The surface this nanobody covers on the ribonuclease VapC is built mostly from helices. It mixes hydrophobic side chains (phenylalanine, leucine, isoleucine, valine and alanine) with polar ones such as serine and glutamine. All structures and binding effects described here are model predictions, not experimental findings.

Target sequence: MTTFFDTNVLVYAVDAGDPVRKEIAIDRFARAIKDDTVALSTQVLQEFYNITTRKLKPPLSTREATSQISQLCAFDVVGATAESVVAAAELAQKHRLQWWDALILEAALRANADVLVSHDGQHGQRFGRLVVENPFHSS

Starting nanobody: QLQLVESGGGLVQAGGSMRLSCAASGSTSIYNMGWHRQAPGKQRELVAAILVFVTIYDDSVKGRFTISRDNTKNTVYLQMNSLKVEDTAVYYCARAKKWGGEADYWGQGTQVTVSS

In silico complex, binder last:
């Protein structure tokens, strides 16, 4: 089983300002790295760095954020290509998704993910065999 | 060149505690760090790993062992509490670049012996 993590879940995992969601995110990620194949995208790493250093309160230092994204490279990280951008645009049109969400969905599909773990989107929504999971939907 | 040096092993009575240290020298690594062990007649097995904001434990040590990391000292620790005779093994510090991949650096190992 391949599990793809959206940026927002990883940001919660380092968010000292929301200890409840932090614990839920850490637990969900820990289960996936134990039991599943974990996948990410370069967009997830880019957004993680930007959000944790620029928006999170308290922010991570640039040294801490660099350490985190470097460690995340231990998993399957899919990159963007010209073809993947076009594919994401088609998904955005077909499913009426916002652009950045369509790029994440495309990356998850190209990684052969069975589950996309995200705070956004509708818990239980399906895209082919891919299922969206919101680990926070009961909290 | 990266070298991993384990220390802290020795003889301890069952129920006791021990802390292992793994000092990394050379270039700083921020990838997977973990502890493995090999008991007599058994294959080497993962005991604990630390990655990003997550720690992973073998079920046999969960609740008794704690892995931690001090980036200022380039050191990874394994705190072992409530030790059992079956914890007797050579403990190795290891680094892997990919999760689930082969370790690319190993320490020489440190013996832990738990007596009844």
């Amino acid at each position: 089983m391949t599990t793809f993590f959206d940026t927002n879940v990883l940001v919660y995992a380092v968010d000292a300002g929301d200890p409840v969601r932090k614990e839920i995110a850490i637990d969900r990620f820990a289960r996936a790295i134990k039991d599943d194949t974990v996948a990410l995208s370069t967009q997830v790493l880019q957004e993680f760095y930007n959000i944790t250093t620029r928006k999170l309160k308290p922010p991570l230092s640039t040294r801490e954020a660099t350490s985190q994204i470097s460690q995340l490279c231990a998993f399957d990280v899919v990159g963007a290509t010209a073809e993947s951008v076009v594919a994401a645009a088609e998904l955005a049109q077909k499913h009426r998704l916002q652009w950045w969400d369509a790029l994440i969905l495309e990356a998850a599909l190209r990684a052969n993910a069975d589950v996309l773990v995200s705070h956004d989107g509708q818990h239980g929504q399906r895209f082919g065999r891919l299922v969206v999971e919101n680990p926070f939907h009961s909290s | 060149q990266l070298q991993l040096v384990e220390s802290g092993g020795g003889l301890v009575q069952a129920g006791g505690s021990m802390r292992l240290s793994c000092a990394a020298s050379g270039s700083t690594s921020i990838y997977n760090m973990g502890w493995h062990r090999q008991a007599p007649g058994k294959q080497r097995e993962l005991v604990a790993a630390i990655l990003v904001f997550v720690t992973i434990y073998d079920d046999s040590v969960k609740g008794r062992f704690t892995i931690s990391r001090d980036n200022t000292k380039n050191t990874v620790y394994l705190q072992m509490n409530s030790l059992k005779v079956e914890d007797t093994a050579v403990y190795y510090c290891a680094r892997a670049k990919k999760w689930g991949g082969e370790a690319d650096y190993w320490g020489q190992g440190t013996q832990v012996t738990v007596s009844s």

Residues are numbered sequentially along each chain, not by an antibody scheme. Every edit is to the binder, and each variant is built on and compared with the current lead, which at first is the starting nanobody.

## Variant 1: Y31Q, L51S

Y31, in CDR1, rests against the target's S70, while L51, in CDR2, lies against its Q71 and F75. Making them glutamine and serine is predicted to destabilize the complex, so neither edit is kept. The variant has no reliable pose. Lost packing is a plausible cause, but either edit could be responsible.

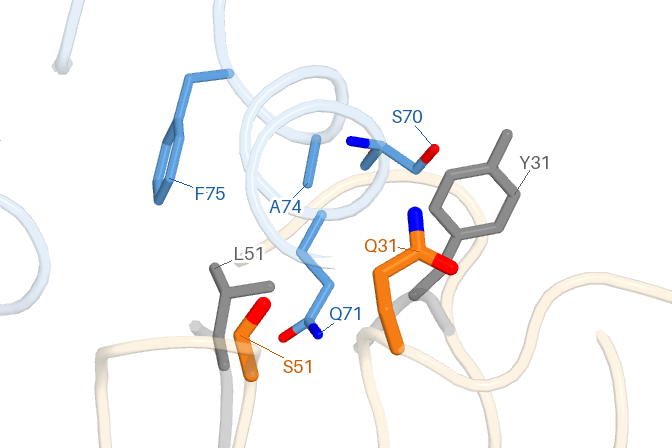
Y31Q and L51S laid onto the earlier pose, with old side chains gray, new ones orange and target residues S70, Q71, A74 and F75 blue. Throughout, dashed lines are the polar contacts of just the one model drawn; the description keeps to bonds found in a majority of the models.

## Variant 2: W99Y

In CDR3, W99 contacts the target's I33, A74 and F75, donates a hydrogen bond to the I33 backbone and pairs its own backbone with that of A74. With tyrosine here, the modelled interface deteriorates, and W99 stays. The new ring cannot be placed confidently, but it probably fails to match the indole's breadth and hydrogen bond geometry.

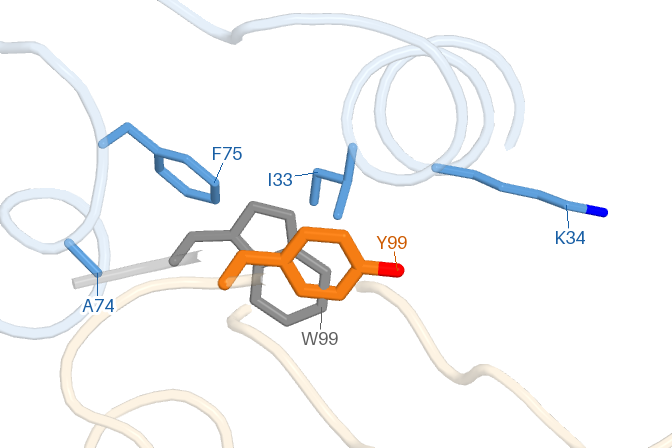
W99Y beside target residues I33, K34, A74 and F75.

## Variant 3: N32S, F53S

N32 in CDR1 only grazes the target's A74, whereas F53 in CDR2 sits against its A13, V14 and F29. The two serines are predicted to destabilize the complex and are dropped. No dependable pose emerges, though a small hydroxyl seems a poor substitute for a phenyl ring on such a hydrophobic patch.

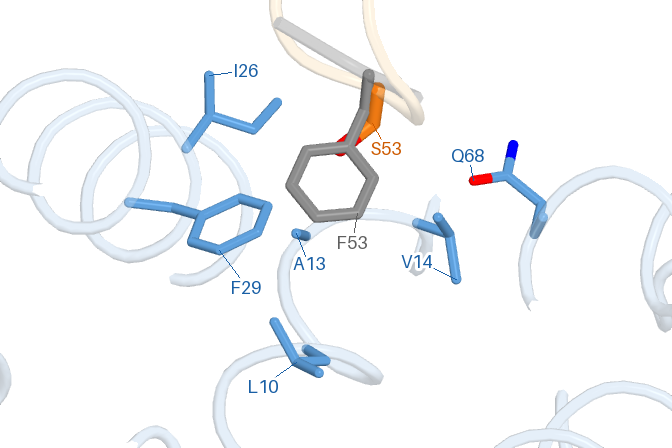
F53S with target residues including A13, V14 and F29.

## Variant 4: Y31L, V52L, K97G

Y31 touches the target's S70, and K97 in CDR3 brushes its A74. V52, in CDR2, packs against target Q71 and L72 and hydrogen bonds to Q71 through its backbone. The modelled interface deteriorates sharply, leaving the current lead in place. The binding geometry is uncertain: leucine might crowd position 52, or glycine might loosen CDR3.

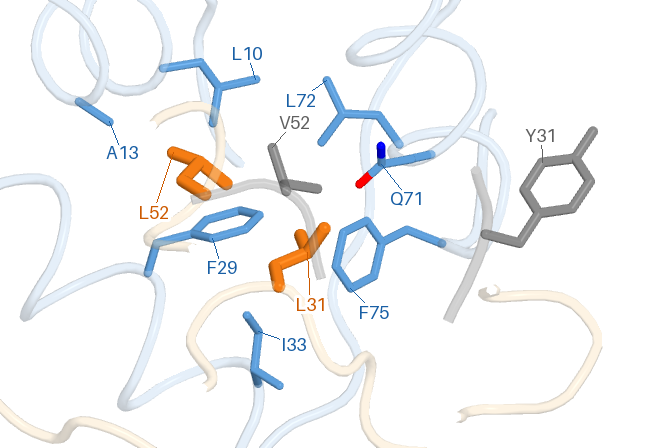
V52L and Y31L with target residues including Q71, L72 and F75.

## Variant 5: N32T, L51P, V52E

L51 and V52 together cover the target's Q71, L72 and F75, and N32 skims its A74. These edits are predicted to destabilize the complex severely, and none survives. There is no trustworthy pose to inspect, but proline could distort CDR2, and glutamate would bring a charge that is costly to bury.

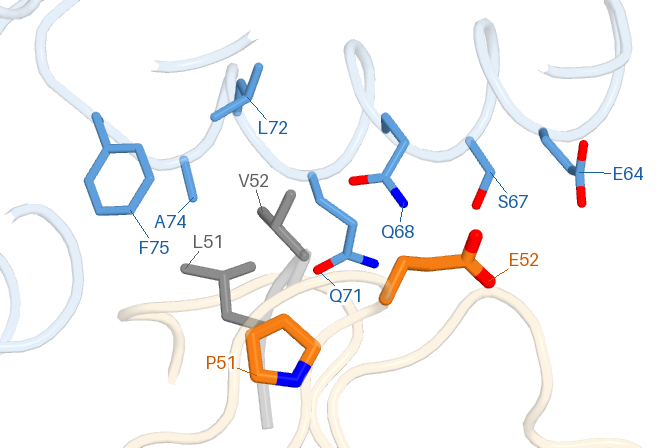
V52E and L51P near target residues Q68, Q71, L72 and F75.

## Variant 6: L51A, I56V, K98F

L51 leans on the target's Q71 and F75, and I56 in CDR2 just reaches its I33. K98, in CDR3, hydrogen bonds to the backbone of target C73 and lies against A74. The modelled interface deteriorates greatly, and the variant is set aside. Its pose is unresolved. Alanine offers less packing and phenylalanine cannot replace lysine's hydrogen bond, so both may contribute.

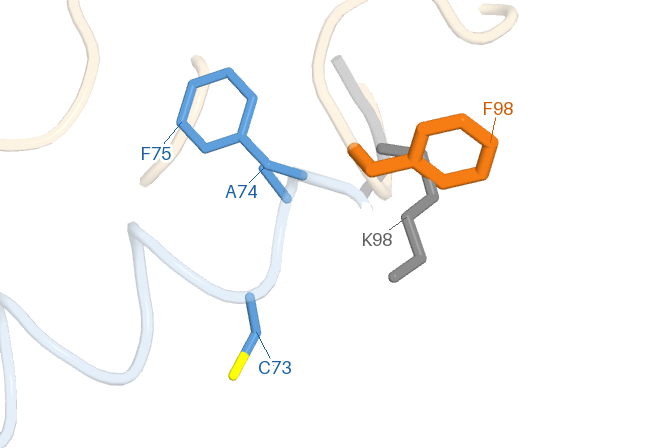
K98F laid onto the earlier pose, beside target residues C73, A74 and F75.

## Variant 7: I56W, K97L

I56 and K97 make only glancing contact, with the target's I33 and A74 respectively. Predicted stability is essentially unchanged, and the current lead stands. W56 finds no steady partner, L97 grazes target C73 and A74, and the binder's N71 gains a hydrogen bond to the target's Q71. Both edited positions appear peripheral in this pose.

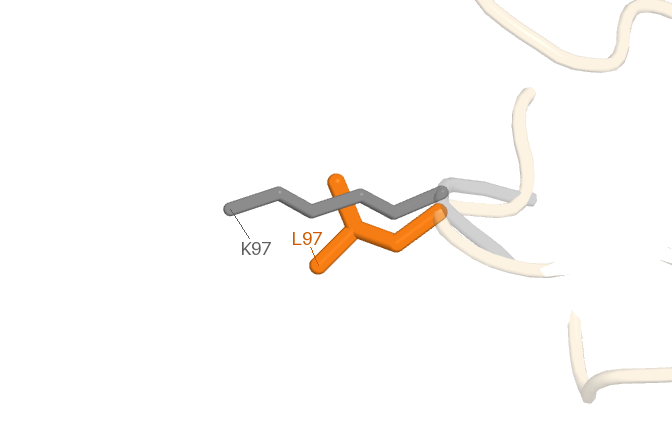
K97L, with no target residue close enough to be drawn.

## Variant 8: F53I, K98L

F53 covers the target's A13, V14 and F29, while K98 engages its C73 backbone and A74. Swapping both for aliphatic residues is predicted to destabilize the complex strongly, so both originals remain. The binder can no longer be positioned with confidence. Hydrophobicity alone may not make up for the ring's shape or the lysine's hydrogen bond.

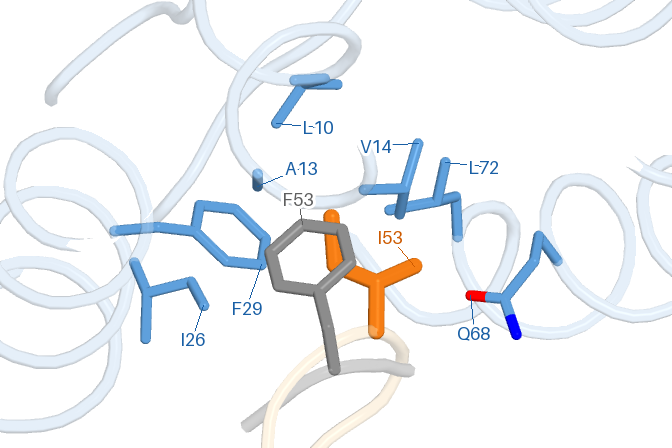
F53I with target residues including L10, A13, V14 and F29.

## Variant 9: I30L

I30, in CDR1, lightly touches the target's Q71. With leucine, the modelled interface holds about level, and the edit is not adopted. L30 makes the same faint contact, suggesting that moving a branch in this side chain matters little.

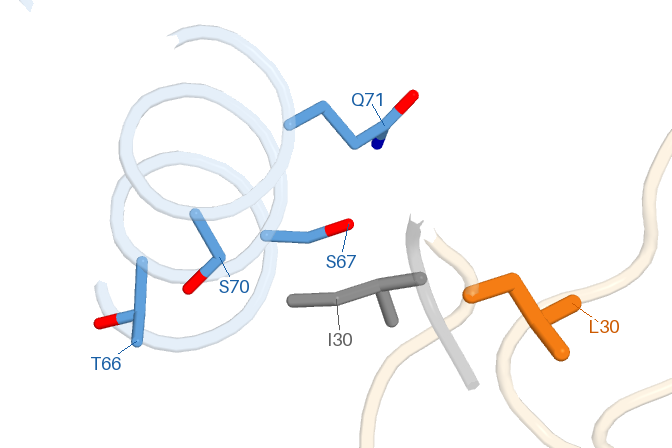
I30L beside target residues T66, S67, S70 and Q71.

## Variant 10: K98S

Here K98, which bonds to the target's C73 backbone and rests on its A74, is changed alone. The modelled interface deteriorates markedly, and lysine is retained. No reliable pose results, but serine is probably too short to reach the same backbone. Loss of this lysine may also have hurt variants 6 and 8.

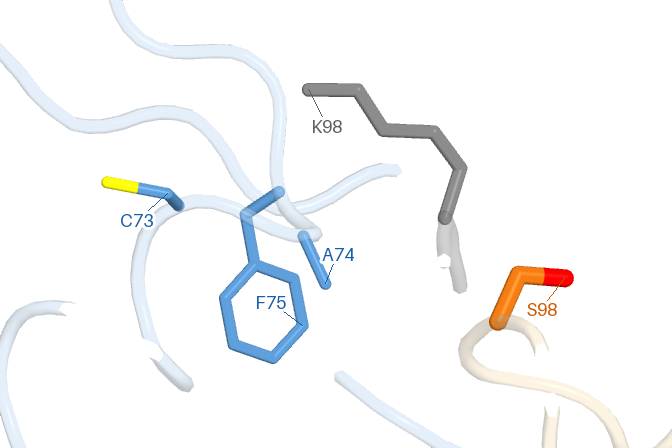
K98S beside target residues C73, A74 and F75.

## Variant 11: I56Y

I56, at the fringe of the target's I33, becomes tyrosine. The edit is predicted neither to stabilize nor to destabilize the complex appreciably, and is not kept. Y56 makes no lasting contact, and the binder's W99 loses its hydrogen bond to the target's I33 backbone. As with tryptophan, a large ring seems to find nothing to hold here.

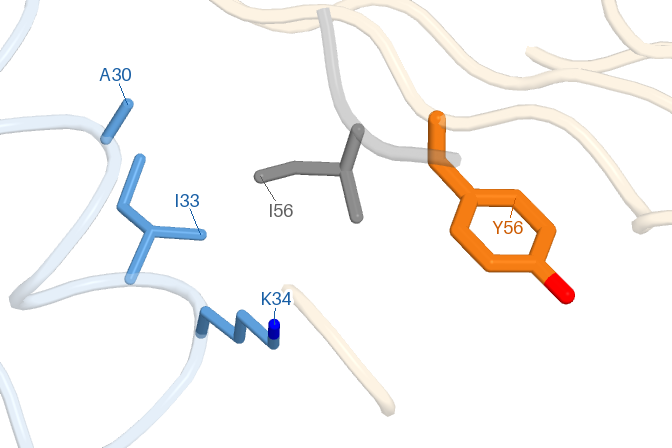
I56Y near target residues A30, I33 and K34.

## Variant 12: Y31I, F53S

Y31 meets the target's S70, and F53 its A13, V14 and F29. This pair is predicted to destabilize the complex heavily and is discarded. The pose is again uncertain. Every variant lacking F53 has fared worse, which points to the ring, although none changes it alone.

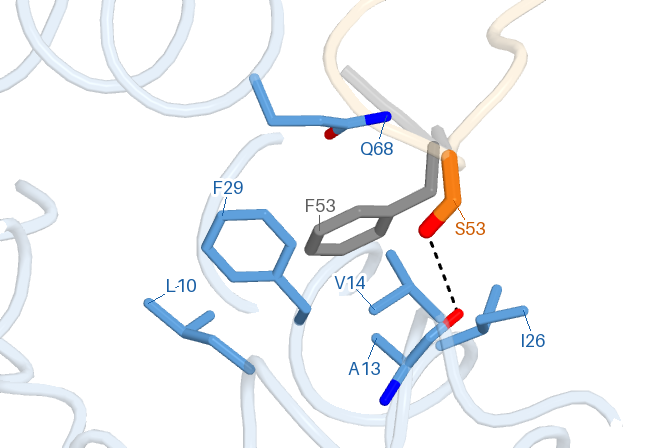
F53S with target residues including A13, V14, I26 and F29.

## Variant 13: I30N, E102D

I30 brushes the target's Q71, and E102 in CDR3 has no steady contact. The modelled interface improves greatly, and this variant becomes the current lead.

N30 now packs against the target's S70, while D102 still has no stable partner. The binder's S29 gains backbone hydrogen bonds to target S67 and Q71, and V52 reaches target Q68, though V54 loses target I33. In this lead, Y31 only grazes target Q71, and I56 settles against target A30 and I33. Since leucine at position 30 made little difference, a small polar residue may let CDR1 sit closer to this polar stretch of helix. A contribution from E102D cannot be excluded.

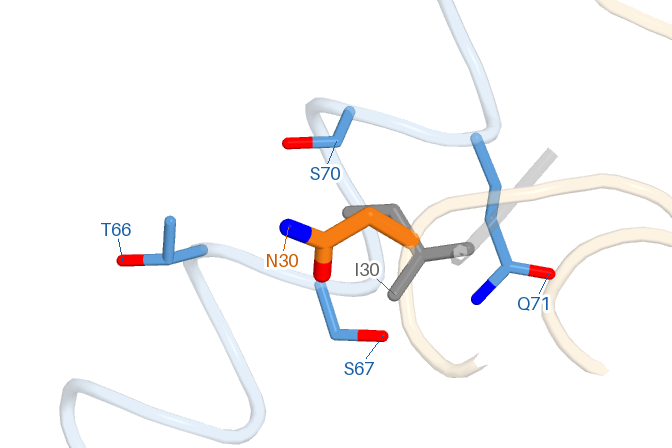
I30N beside target residues T66, S67, S70 and Q71.

## Variant 14: T28I, Y31W, I56L

T28 in CDR1 has no steady contact, Y31 skims the target's Q71, and I56 lies on its A30 and I33. Together the edits are predicted to stabilize the complex, and all three enter the current lead.

I28 and W31 engage no more than their predecessors, but L56 extends its packing to target K34. The binder's N32 now packs against target Q71 and hydrogen bonds to its backbone, and F53 reaches target L10. In exchange, L51 leaves target F75, V52 loses its backbone bond to Q71, and the binder's D59 loses a salt bridge with K34. Leucine may fit this helix better, but the credit cannot be divided.

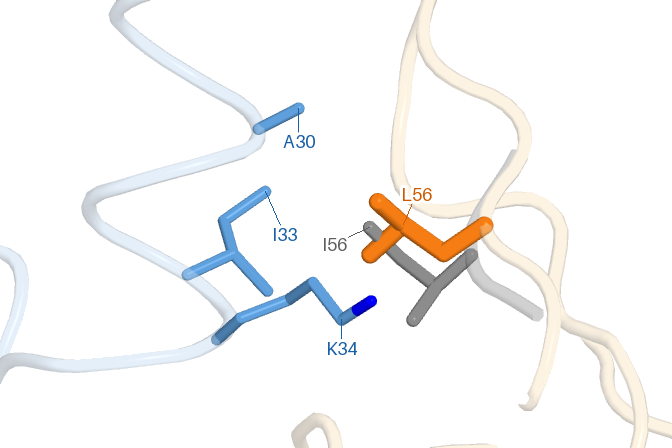
I56L beside target residues A30, I33 and K34.

## Variant 15: L51F

L51 by now rests against the target's I33. With phenylalanine, the modelled interface improves, and the edit joins the current lead. F51 keeps I33 and also reaches target F75, while the binder's Y57 gains a backbone hydrogen bond to target K34. The larger ring probably spans two hydrophobic residues that leucine no longer bridges.

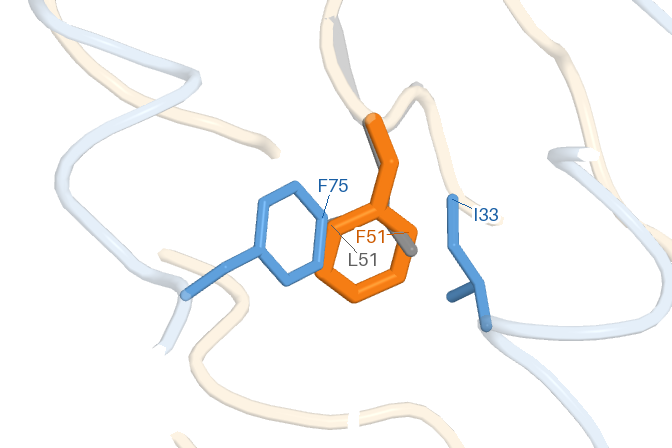
L51F with target residues I33 and F75.

## Variant 16: S29G, L56F

The backbone of the binder's S29 bonds to target S67 and Q71, and L56 covers target A30, I33 and K34. These edits are predicted to destabilize the complex substantially and are not carried forward.

The pose shifts: G29 merely grazes Q71, and F56 has no steady contact. The binder's N30 moves from target S70 to Q71 and A74, F51 picks up Q71, and N32 loses its hold on it. Glycine may make CDR1 too flexible, or the ring may not fit where leucine does.

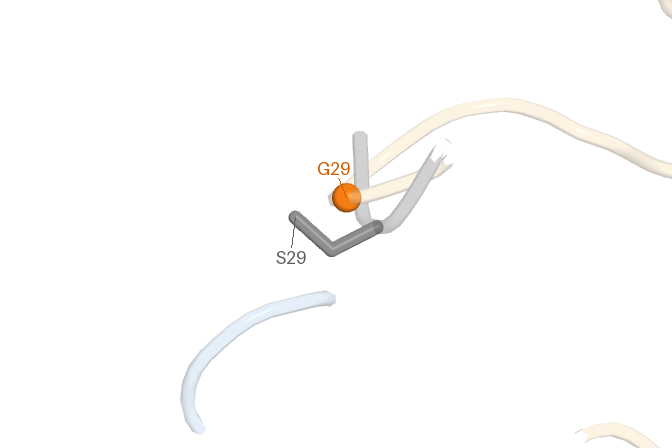
S29G, with the old binder laid onto the new pose and no target residue close enough to be drawn.

## Variant 17: S29W, N30T, V54F

S29 bonds through its backbone to the target's S67 and Q71, N30 touches its S70, and V54 in CDR2 sits on its I26, F29 and A30. The modelled interface deteriorates steeply, so the current lead is unchanged.

W29 keeps the backbone bonds and adds packing against target R63, T66 and S67. T30 still meets S70, and F54 adds target I33. The binder's V52 regains its backbone bond to Q71, but F51 loses target F75. These contacts do not explain so large a decline, though crowding between F54 and F51 is one possibility.

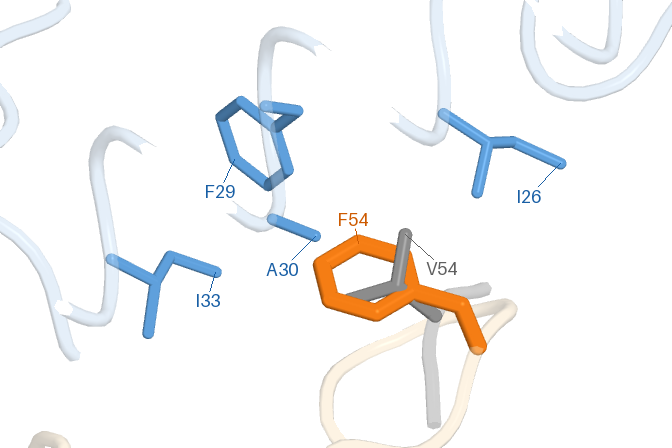
V54F beside target residues I26, F29, A30 and I33.

## Variant 18: S29R, W31Y, V54I

S29 holds the target's S67 and Q71, W31 brushes Q71, and V54 contacts target I26, F29 and A30. The combination is predicted to destabilize the complex greatly and is left behind.

R29 trades the backbone bonds for a hydrogen bond to target S70, Y31 has no steady contact, and I54 keeps valine's partners. V52 recovers its backbone bond to Q71, but the binder's N32 lets go of that residue, and F53 loses contact with target F48. A looser CDR1 is a reasonable explanation, though no single edit is isolated.

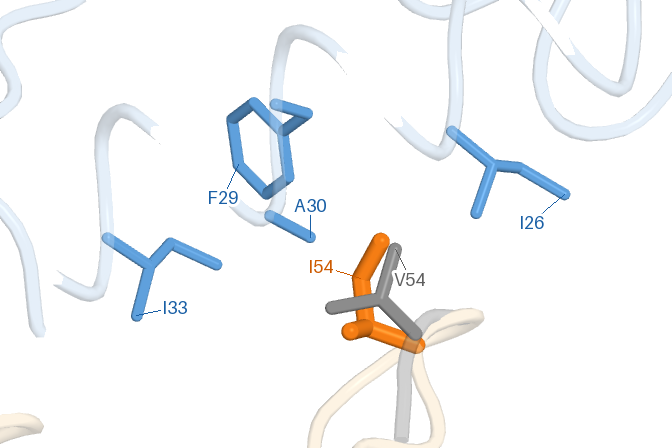
V54I beside target residues I26, F29, A30 and I33.

## The final design

The best design overall is variant 15, which carries T28I, I30N, Y31W, L51F, I56L and E102D. Its modelled interface is confidently placed and greatly improved over the start.

Final sequence: QLQLVESGGGLVQAGGSMRLSCAASGSISNWNMGWHRQAPGKQRELVAAIFVFVTLYDDSVKGRFTISRDNTKNTVYLQMNSLKVEDTAVYYCARAKKWGGDADYWGQGTQVTVSS

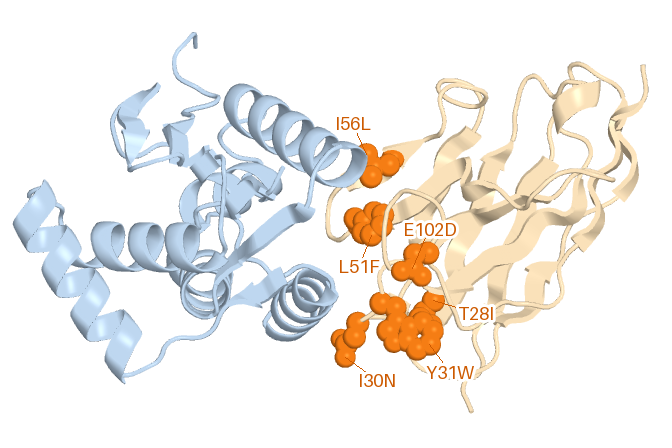
The whole final complex, with the target pale blue, the binder pale orange and side chains that differ from the start as orange spheres.

## What this target wants

The predictions favor a hydrophobic CDR2 at the heart of the interface. F53 lies against the target's L10, A13, V14, F29 and F48, and F51, the only improvement made by a single edit, bridges its I33 and F75. Around these rings, modest aliphatic side chains are favored: V52 on target Q68, Q71 and L72, V54 on target I26, F29 and A30, and L56 on target A30, I33 and K34. The binder's Y57 adds a backbone bond to K34.

Along the target's S67, S70 and Q71, the models prefer small polar CDR1 residues, namely S29, N30 and N32. In CDR3 they favor keeping W99, which ends up against target I33 and K34, and K98, which matters in the starting pose although it is not among the final design's main contacts.

The predictions argue against small or polar replacements at binder positions 51 to 53, glycine or bulky residues at 29, and larger residues at 54, though all these warnings come from combined edits. Aromatic rings at position 56 are also best avoided, since none finds a steady contact in the models.